Scientist: The target is a flavodoxin-like domain-containing protein from Methanomassiliicoccales.

Target sequence: MKTLVTYLSLTGNTKKIAEAIYETISEEKEIKPLAEVKDLDDYNFVFIGFPVHQSGPPAKAKKFIESKAKGRKIALFVTHASPPGVPFLEPILVKCKVIADGSDLVGFFNCQGVLAQQVADMLLKMDDPKFQEFGKMRHTTVGHPNAEEVENARIFAKEIIKKI

Starting antibody Fv, with heavy (HC) and light (LC) chains each numbered sequentially: VH: EVQLQQSGAELVKPGASVKLSCTASGFSFTYYYAHWVKQRPEQGLEWIGRIFHGIRDIRYDPKFQGKATITADTSSNSAYLQVSSLTSEDTAVYYCARSPYLAPGMDYWGQGTSVTVSS VL: DIQMTQTTSSLSASLGDRVTISCRASQDIYNFLNWYQQKPDGTVKLLIYYASSLYSGVPSRFSGSGSGTDYSLTISNLEQEDVATYFCQQTLDDVWTFGGGTKLEIK

Predicted structure:
Amino acid sequence: MKTLVTYLSLTGNTKKIAEAIYETISEEKEIKPLAEVKDLDDYNFVFIGFPVHQSGPPAKAKKFIESKAKGRKIALFVTHASPPGVPFLEPILVKCKVIADGSDLVGFFNCQGVLAQQVADMLLKMDDPKFQEFGKMRHTTVGHPNAEEVENARIFAKEIIKKI
Amino acid sequence: EVQLQQSGAELVKPGASVKLSCTASGFSFTYYYAHWVKQRPEQGLEWIGRIFHGIRDIRYDPKFQGKATITADTSSNSAYLQVSSLTSEDTAVYYCARSPYLAPGMDYWGQGTSVTVSS
Amino acid sequence: DIQMTQTTSSLSASLGDRVTISCRASQDIYNFLNWYQQKPDGTVKLLIYYASSLYSGVPSRFSGSGSGTDYSLTISNLEQEDVATYFCQQTLDDVWTFGGGTKLEIK
Repeated sequence: MKTLVTYLSLTGNTKKIAEAIYETISEEKEIKPLAEVKDLDDYNFVFIGFPVHQSGPPAKAKKFIESKAKGRKIALFVTHASPPGVPFLEPILVKCKVIADGSDLVGFFNCQGVLAQQVADMLLKMDDPKFQEFGKMRHTTVGHPNAEEVENARIFAKEIIKKI
Repeated sequence: EVQLQQSGAELVKPGASVKLSCTASGFSFTYYYAHWVKQRPEQGLEWIGRIFHGIRDIRYDPKFQGKATITADTSSNSAYLQVSSLTSEDTAVYYCARSPYLAPGMDYWGQGTSVTVSS
Repeated sequence: DIQMTQTTSSLSASLGDRVTISCRASQDIYNFLNWYQQKPDGTVKLLIYYASSLYSGVPSRFSGSGSGTDYSLTISNLEQEDVATYFCQQTLDDVWTFGGGTKLEIK
């Protein structure tokens, strides 16, 4: 009956995807930042989005899902800065999924977003060549989420709505 | 060369506090996790918590909330563990360790600091 | 929180043996499992991360395996320097926990 799209976003990557999902929903809907959601009592379904932070889900997203979304039908959408083939993306996405183990997770979407300059600068200063290489790759992330990734988010939203 | 140098052994009275230090060389604690681990005599390892100053991440095992305080000082390239309201249960060797941002493992450990709580 | 169990607290083996040390998690940890070696002098080293990945500089006679809740560390061709206590650790959760340790001695 009523669907919520909620998100945590630091650089706008996740917000861009949240807006695309929201626009795709034809039924009764709301969109709110995660911090503005007090409870989920008014909603039958929730899309919850967040960026990868500290190689996993942000603490605020984890706390929200575990405390407020328990037993609820939800879908997740996650932004990360990883281009294809970067090691450790799969384990990071697993960490993001498992915070919804107490929920009825109907779908999971992820896409690339821009790597923040501050994060890239930090990676370049680490003494591990693979982190330095990831920091050097920031320029390849500029422009993400792109139009194709945004369209894939709309397709994801349509598929999820059919399932619920 | 990556090294973690911990402060020297402590003999302290019950009810007091102690502050242990861990100074890094060969890398910056600004950009790595610093972890603290407790090992009581003839016991296993207990993870106390971690700090990553560059991303403002501080986490504790709930068992140590209110008991342990982890801080970092980028100017001295050091991490600290304060243990308050000491009892005999706090007699242990305390290790610091680092871990990288994306690879979850404590790859370098300090030598440990022995803390003895006696009346 | 996620509890890690090493049911064997100590074991003895001969030089050249193959030794397997077991670790069980209270829930699926999705291969977020590390192995550490603590020498008798207290020195601690990372051996294995992400269940089966060998840390740089660790001898290839060490290997990790397992999935889900059940994980193992195998030491092939046991050497005198392998006398140590071995700890597993889960890193899935925000609160990291160690197993109780398995002390390895050479008879």

Colleague: All structures and binding effects here are model predictions, not experimental findings.

Scientist: Is HC Y32K, in CDR-H1, worth synthesizing for tighter binding?

Colleague: No, it is predicted to bind far worse. The tyrosine rests against target M126 and D127 and hydrogen-bonds to both the backbone and side chain of D127. The lysine mutant has no reliable pose, suggesting that a complementary charge cannot replace the ring and its hydroxyl.

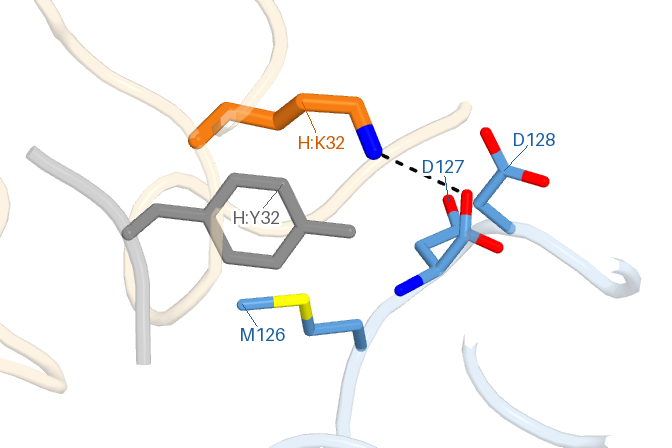
HC Y32K beside target M126, D127 and D128, with the old side chain gray, the new one orange and target residues blue. Each close-up shows one of several predicted models, with close polar atoms joined by dashes; the text goes by what most predictions agree on, which may be fewer bonds.

Scientist: Does HC D57I, in CDR-H2, bind more tightly than the starting design?

Colleague: No, modelled binding is much weaker. The aspartate lies against target Q54, while isoleucine cannot be placed with confidence. A branched hydrophobic group may suit this polar neighbor poorly.

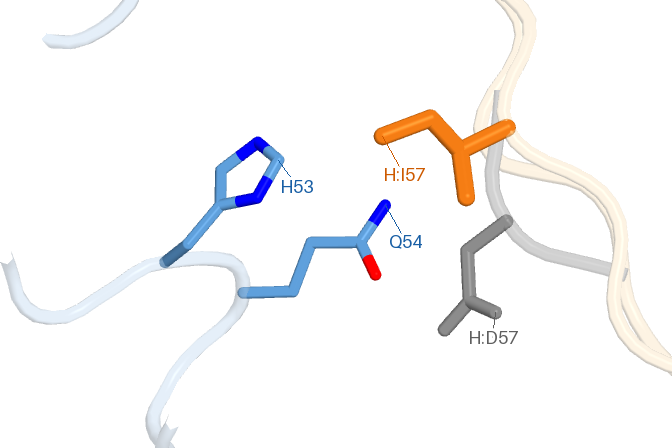
HC D57I with target H53 and Q54.

Scientist: Does LC T91W, in CDR-L3, make the antibody stick better?

Colleague: No, predicted binding stays roughly where it was. Threonine only grazes target K95, whereas tryptophan presses against it and adds a backbone hydrogen bond. HC Y32 loses its packing against target D127, however, which may offset the gain.

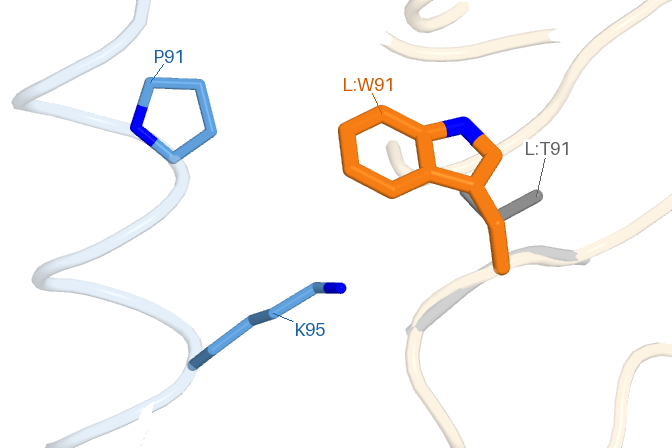
LC T91W with target P91 and K95.

Scientist: Does binding get worse or better with LC Y30W, in CDR-L1?

Colleague: Far worse, by prediction. Tyrosine covers V94 and V98 on a target helix. The mutant's pose is uncertain, so I can only infer that the larger ring fits badly there.

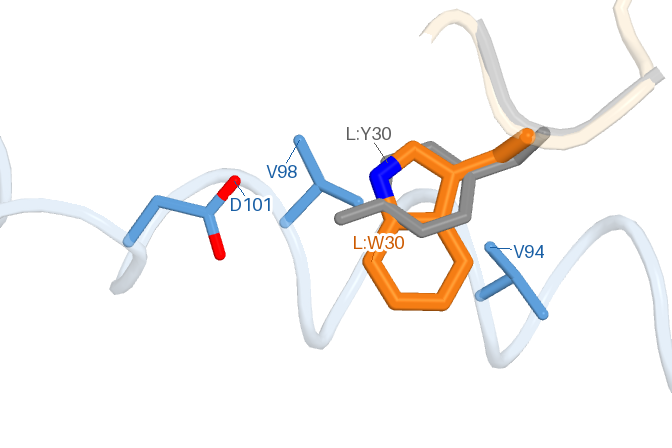
LC Y30W with target V94, V98 and D101.

Scientist: Does HC Y32L improve recognition of the target?

Colleague: No, predicted recognition worsens sharply, and no dependable pose emerges. Leucine could suit target M126, but its side chain cannot hydrogen-bond to target D127. Together with the lysine mutant, this suggests that the site needs tyrosine's combination of shape and hydrogen bonding.

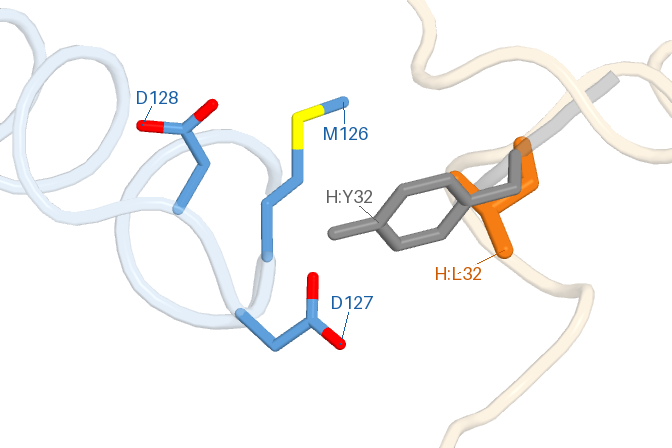
HC Y32L laid onto the earlier design's pose, with target M126, D127 and D128.

Scientist: Is LC L92G, in CDR-L3, worth making?

Colleague: No, it is expected to bind far worse. Leucine touches target V98, and the glycine mutant's placement is unresolved. Removing the side chain may both sacrifice hydrophobic contact and loosen the loop.

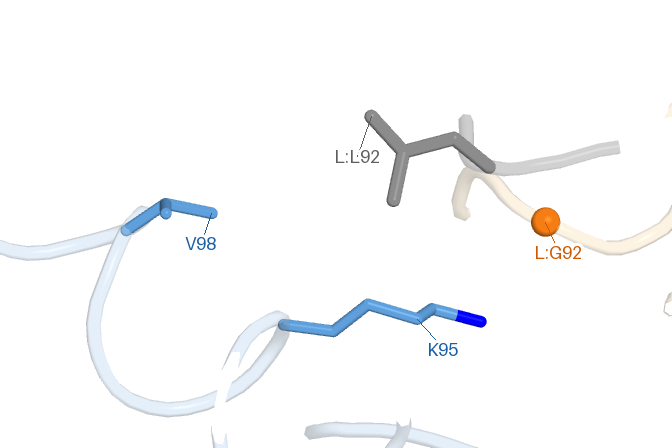
LC L92G with target K95 and V98.

Scientist: Does HC L102H, in CDR-H3, tighten binding?

Colleague: No, computed binding is weaker. Leucine sits among target S55, I92 and F131. Histidine yields no trustworthy pose, and its polar ring is plausibly a poor match for this largely hydrophobic patch.

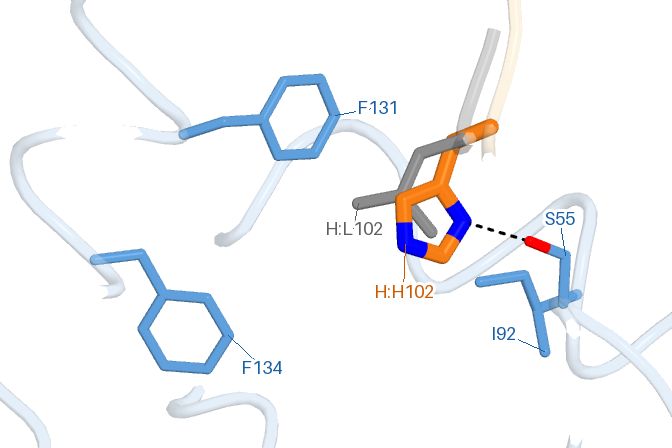
HC L102H with target S55, I92, F131 and F134.

Scientist: Does HC L102I make it stick better?

Colleague: No, predicted binding is about the same. Isoleucine keeps target S55 and F131 and trades I92 for F88, so the patch seems to accept either aliphatic shape. HC Y31 loses its hydrogen bond to target K125, and HC D57 its contact with target Q54, at no evident net cost. The starting sequence remains the best design so far.

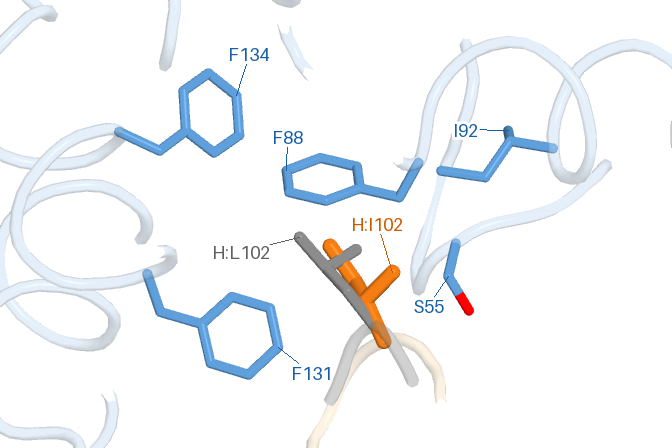
HC L102I with target S55, F88, I92, F131 and F134.

Scientist: Is binding worse or better with HC Y101T, in CDR-H3?

Colleague: Better, the predictions say, making this the best design so far. Tyrosine contacts target Q54, M122 and M126 and hydrogen-bonds to the Q54 backbone. Threonine stays against Q54 and makes a backbone hydrogen bond to target S55.

Elsewhere, HC Y33 gains a hydrogen bond to target Q54, while HC Y31 loses its bond to target K125 and HC Y32 its packing against target D127. The smaller residue may let the antibody settle more favorably against the target's polar Q54 and S55 loop.

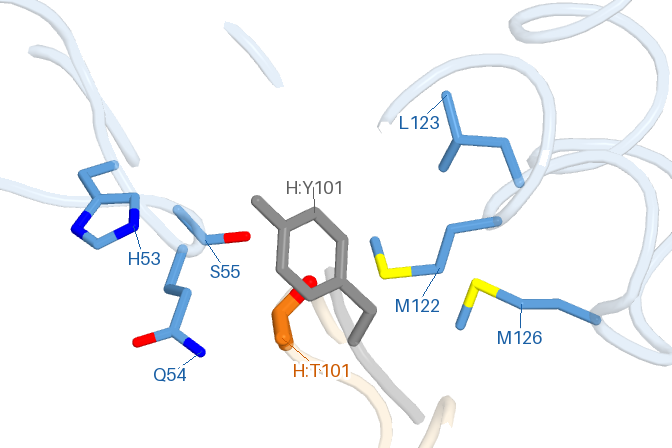
HC Y101T with target residues including Q54, S55, M122 and M126.

Scientist: Does adding HC S28D, in CDR-H1, improve recognition?

Colleague: No, modelled recognition is essentially unaffected, so serine stays. Neither residue keeps a steady hold on the target, which probably explains the indifference. HC A103 loses a contact with target F88, with little apparent consequence.

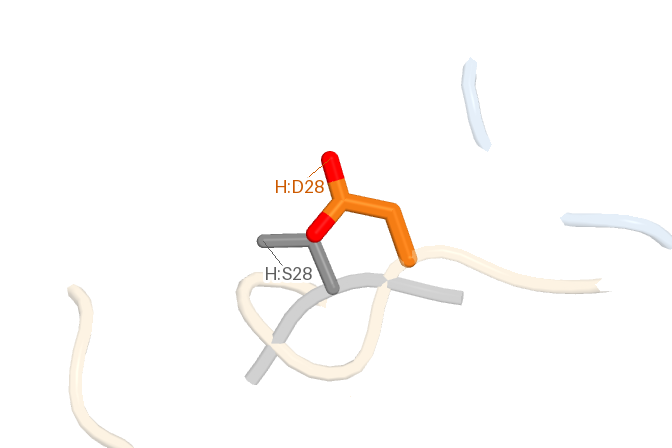
HC S28D, with no target residue close enough to be drawn.

Scientist: Is HC Y31V, in the same loop, worth synthesizing?

Colleague: Yes, likely worth it: predicted binding improves, and it joins HC Y101T in the best design so far. Tyrosine leans on target M122 and K125, and valine keeps both while also reaching M126. A compact hydrophobic group may nestle better against the two methionines. The contact between HC A103 and target F88 is lost here too.

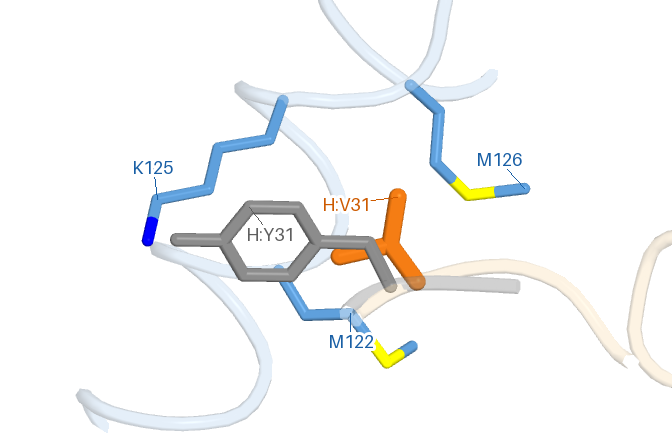
HC Y31V with target M122, K125 and M126.

Scientist: Does LC Y30R bind more tightly than the best design so far?

Colleague: No, predicted binding is far weaker. Here tyrosine contacts target V94 and V98 and hydrogen-bonds to target D101. Arginine keeps both valine contacts and forms a salt bridge with D101, so the contacts do not explain the drop. Given the tryptophan result, tyrosine's particular shape may matter.

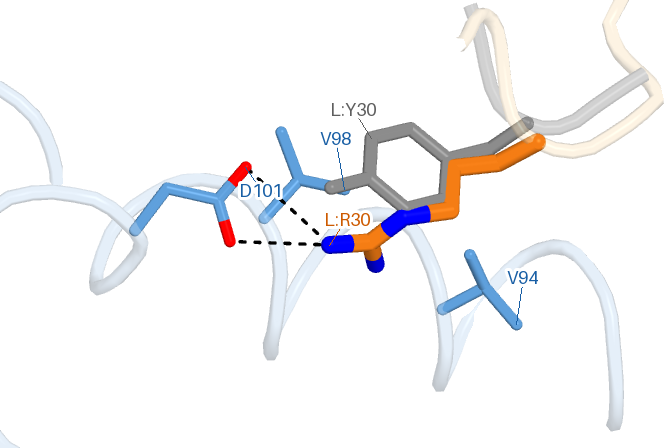
LC Y30R with target V94, V98 and D101.

Scientist: Does HC A103M, in CDR-H3, help the antibody stick?

Colleague: Yes, it improves computed binding and is carried forward. Alanine only brushes target F131, whereas methionine lies against target P91. Its longer, flexible side chain probably buries hydrophobic surface that alanine cannot reach.

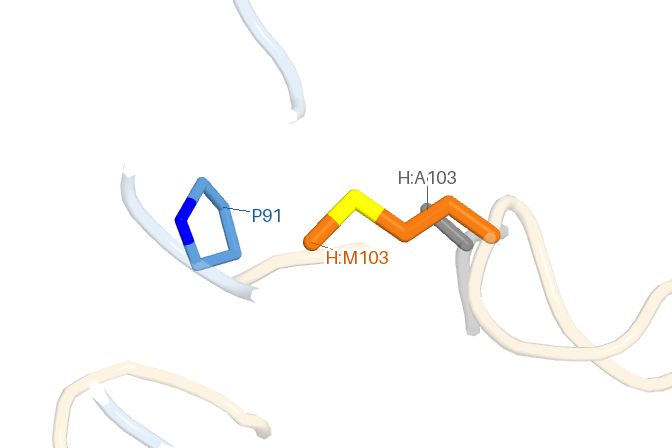
HC A103M with target P91.

Scientist: Does binding get worse or better with LC L92I?

Colleague: Most likely neither, by prediction, so leucine stays. It now only skims target K95 and V98, and isoleucine's fuller contact with both brings no clear benefit. Compared with glycine, either may supply enough bulk to support the loop.

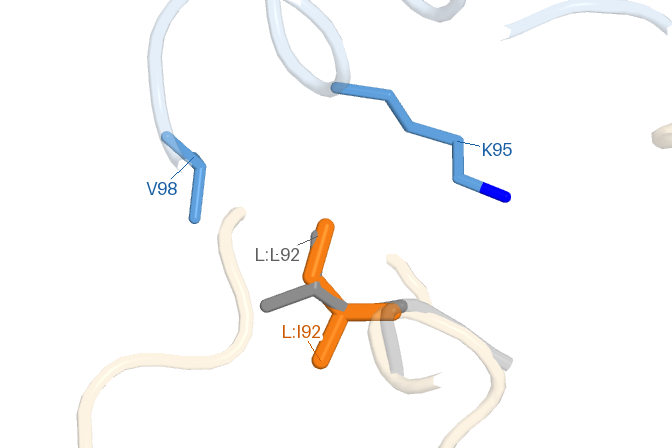
LC L92I with target K95 and V98.

Scientist: Does the framework substitution LC Y49G improve recognition?

Colleague: No, predicted recognition worsens. Neither residue makes a lasting target contact, but CDR-H3's contacts shift. HC T101 loses its packing against target Q54 and swaps its current hydrogen bond to target S55 for a backbone one. HC L102 leaves target S55 and gains F88 and F131. The tyrosine may therefore help position that loop.

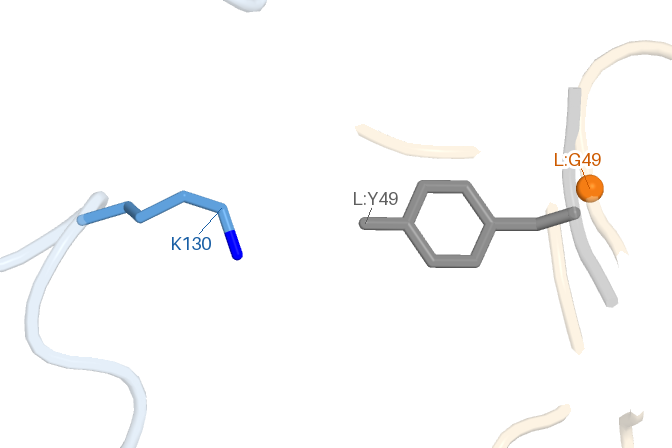
LC Y49G with target K130.

Scientist: Which design is best overall?

Colleague: The one carrying HC Y31V+Y101T+A103M. It is predicted to bind far better than the start, and its interface is modelled with confidence.

Its sequence is: VH: EVQLQQSGAELVKPGASVKLSCTASGFSFTVYYAHWVKQRPEQGLEWIGRIFHGIRDIRYDPKFQGKATITADTSSNSAYLQVSSLTSEDTAVYYCARSPTLMPGMDYWGQGTSVTVSS VL: DIQMTQTTSSLSASLGDRVTISCRASQDIYNFLNWYQQKPDGTVKLLIYYASSLYSGVPSRFSGSGSGTDYSLTISNLEQEDVATYFCQQTLDDVWTFGGGTKLEIK

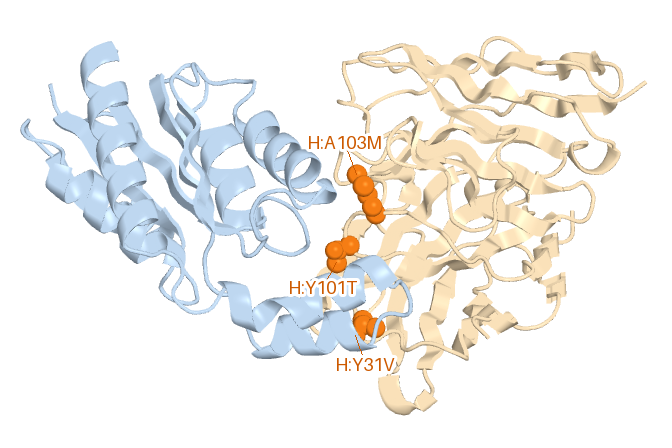
The whole final complex, with the target pale blue, the binder pale orange and the HC Y31V+Y101T+A103M side chains as orange spheres.

Scientist: What does this target want from a binder?

Colleague: The predictions favor compact residues at two HC sites: valine at 31 against target M122 and M126, and threonine at 101 against target Q54 and S55. Around them, HC F52 meets target M122, while HC Y33 and I55 engage target Q54. Target D127 takes hydrogen bonds from HC Y32 and a salt bridge from HC R98.

On the target's helices, they favor mostly hydrophobic and aromatic partners. That means leucine or isoleucine at HC 102, HC P100 against target F131, HC M103 with LC F32 and Y50 around target P91, and LC Y30 over target V94 and V98. Target K62 pairs with an aspartate, LC D93 at the start and LC D94 in the final design.

They argue against replacing the tyrosines at HC 32 and LC 30, even with a charge that complements a nearby target aspartate. They also disfavor histidine at HC 102, isoleucine at HC 57, and glycine at LC 49 or 92, although those last three positions make little or no direct contact in the final complex.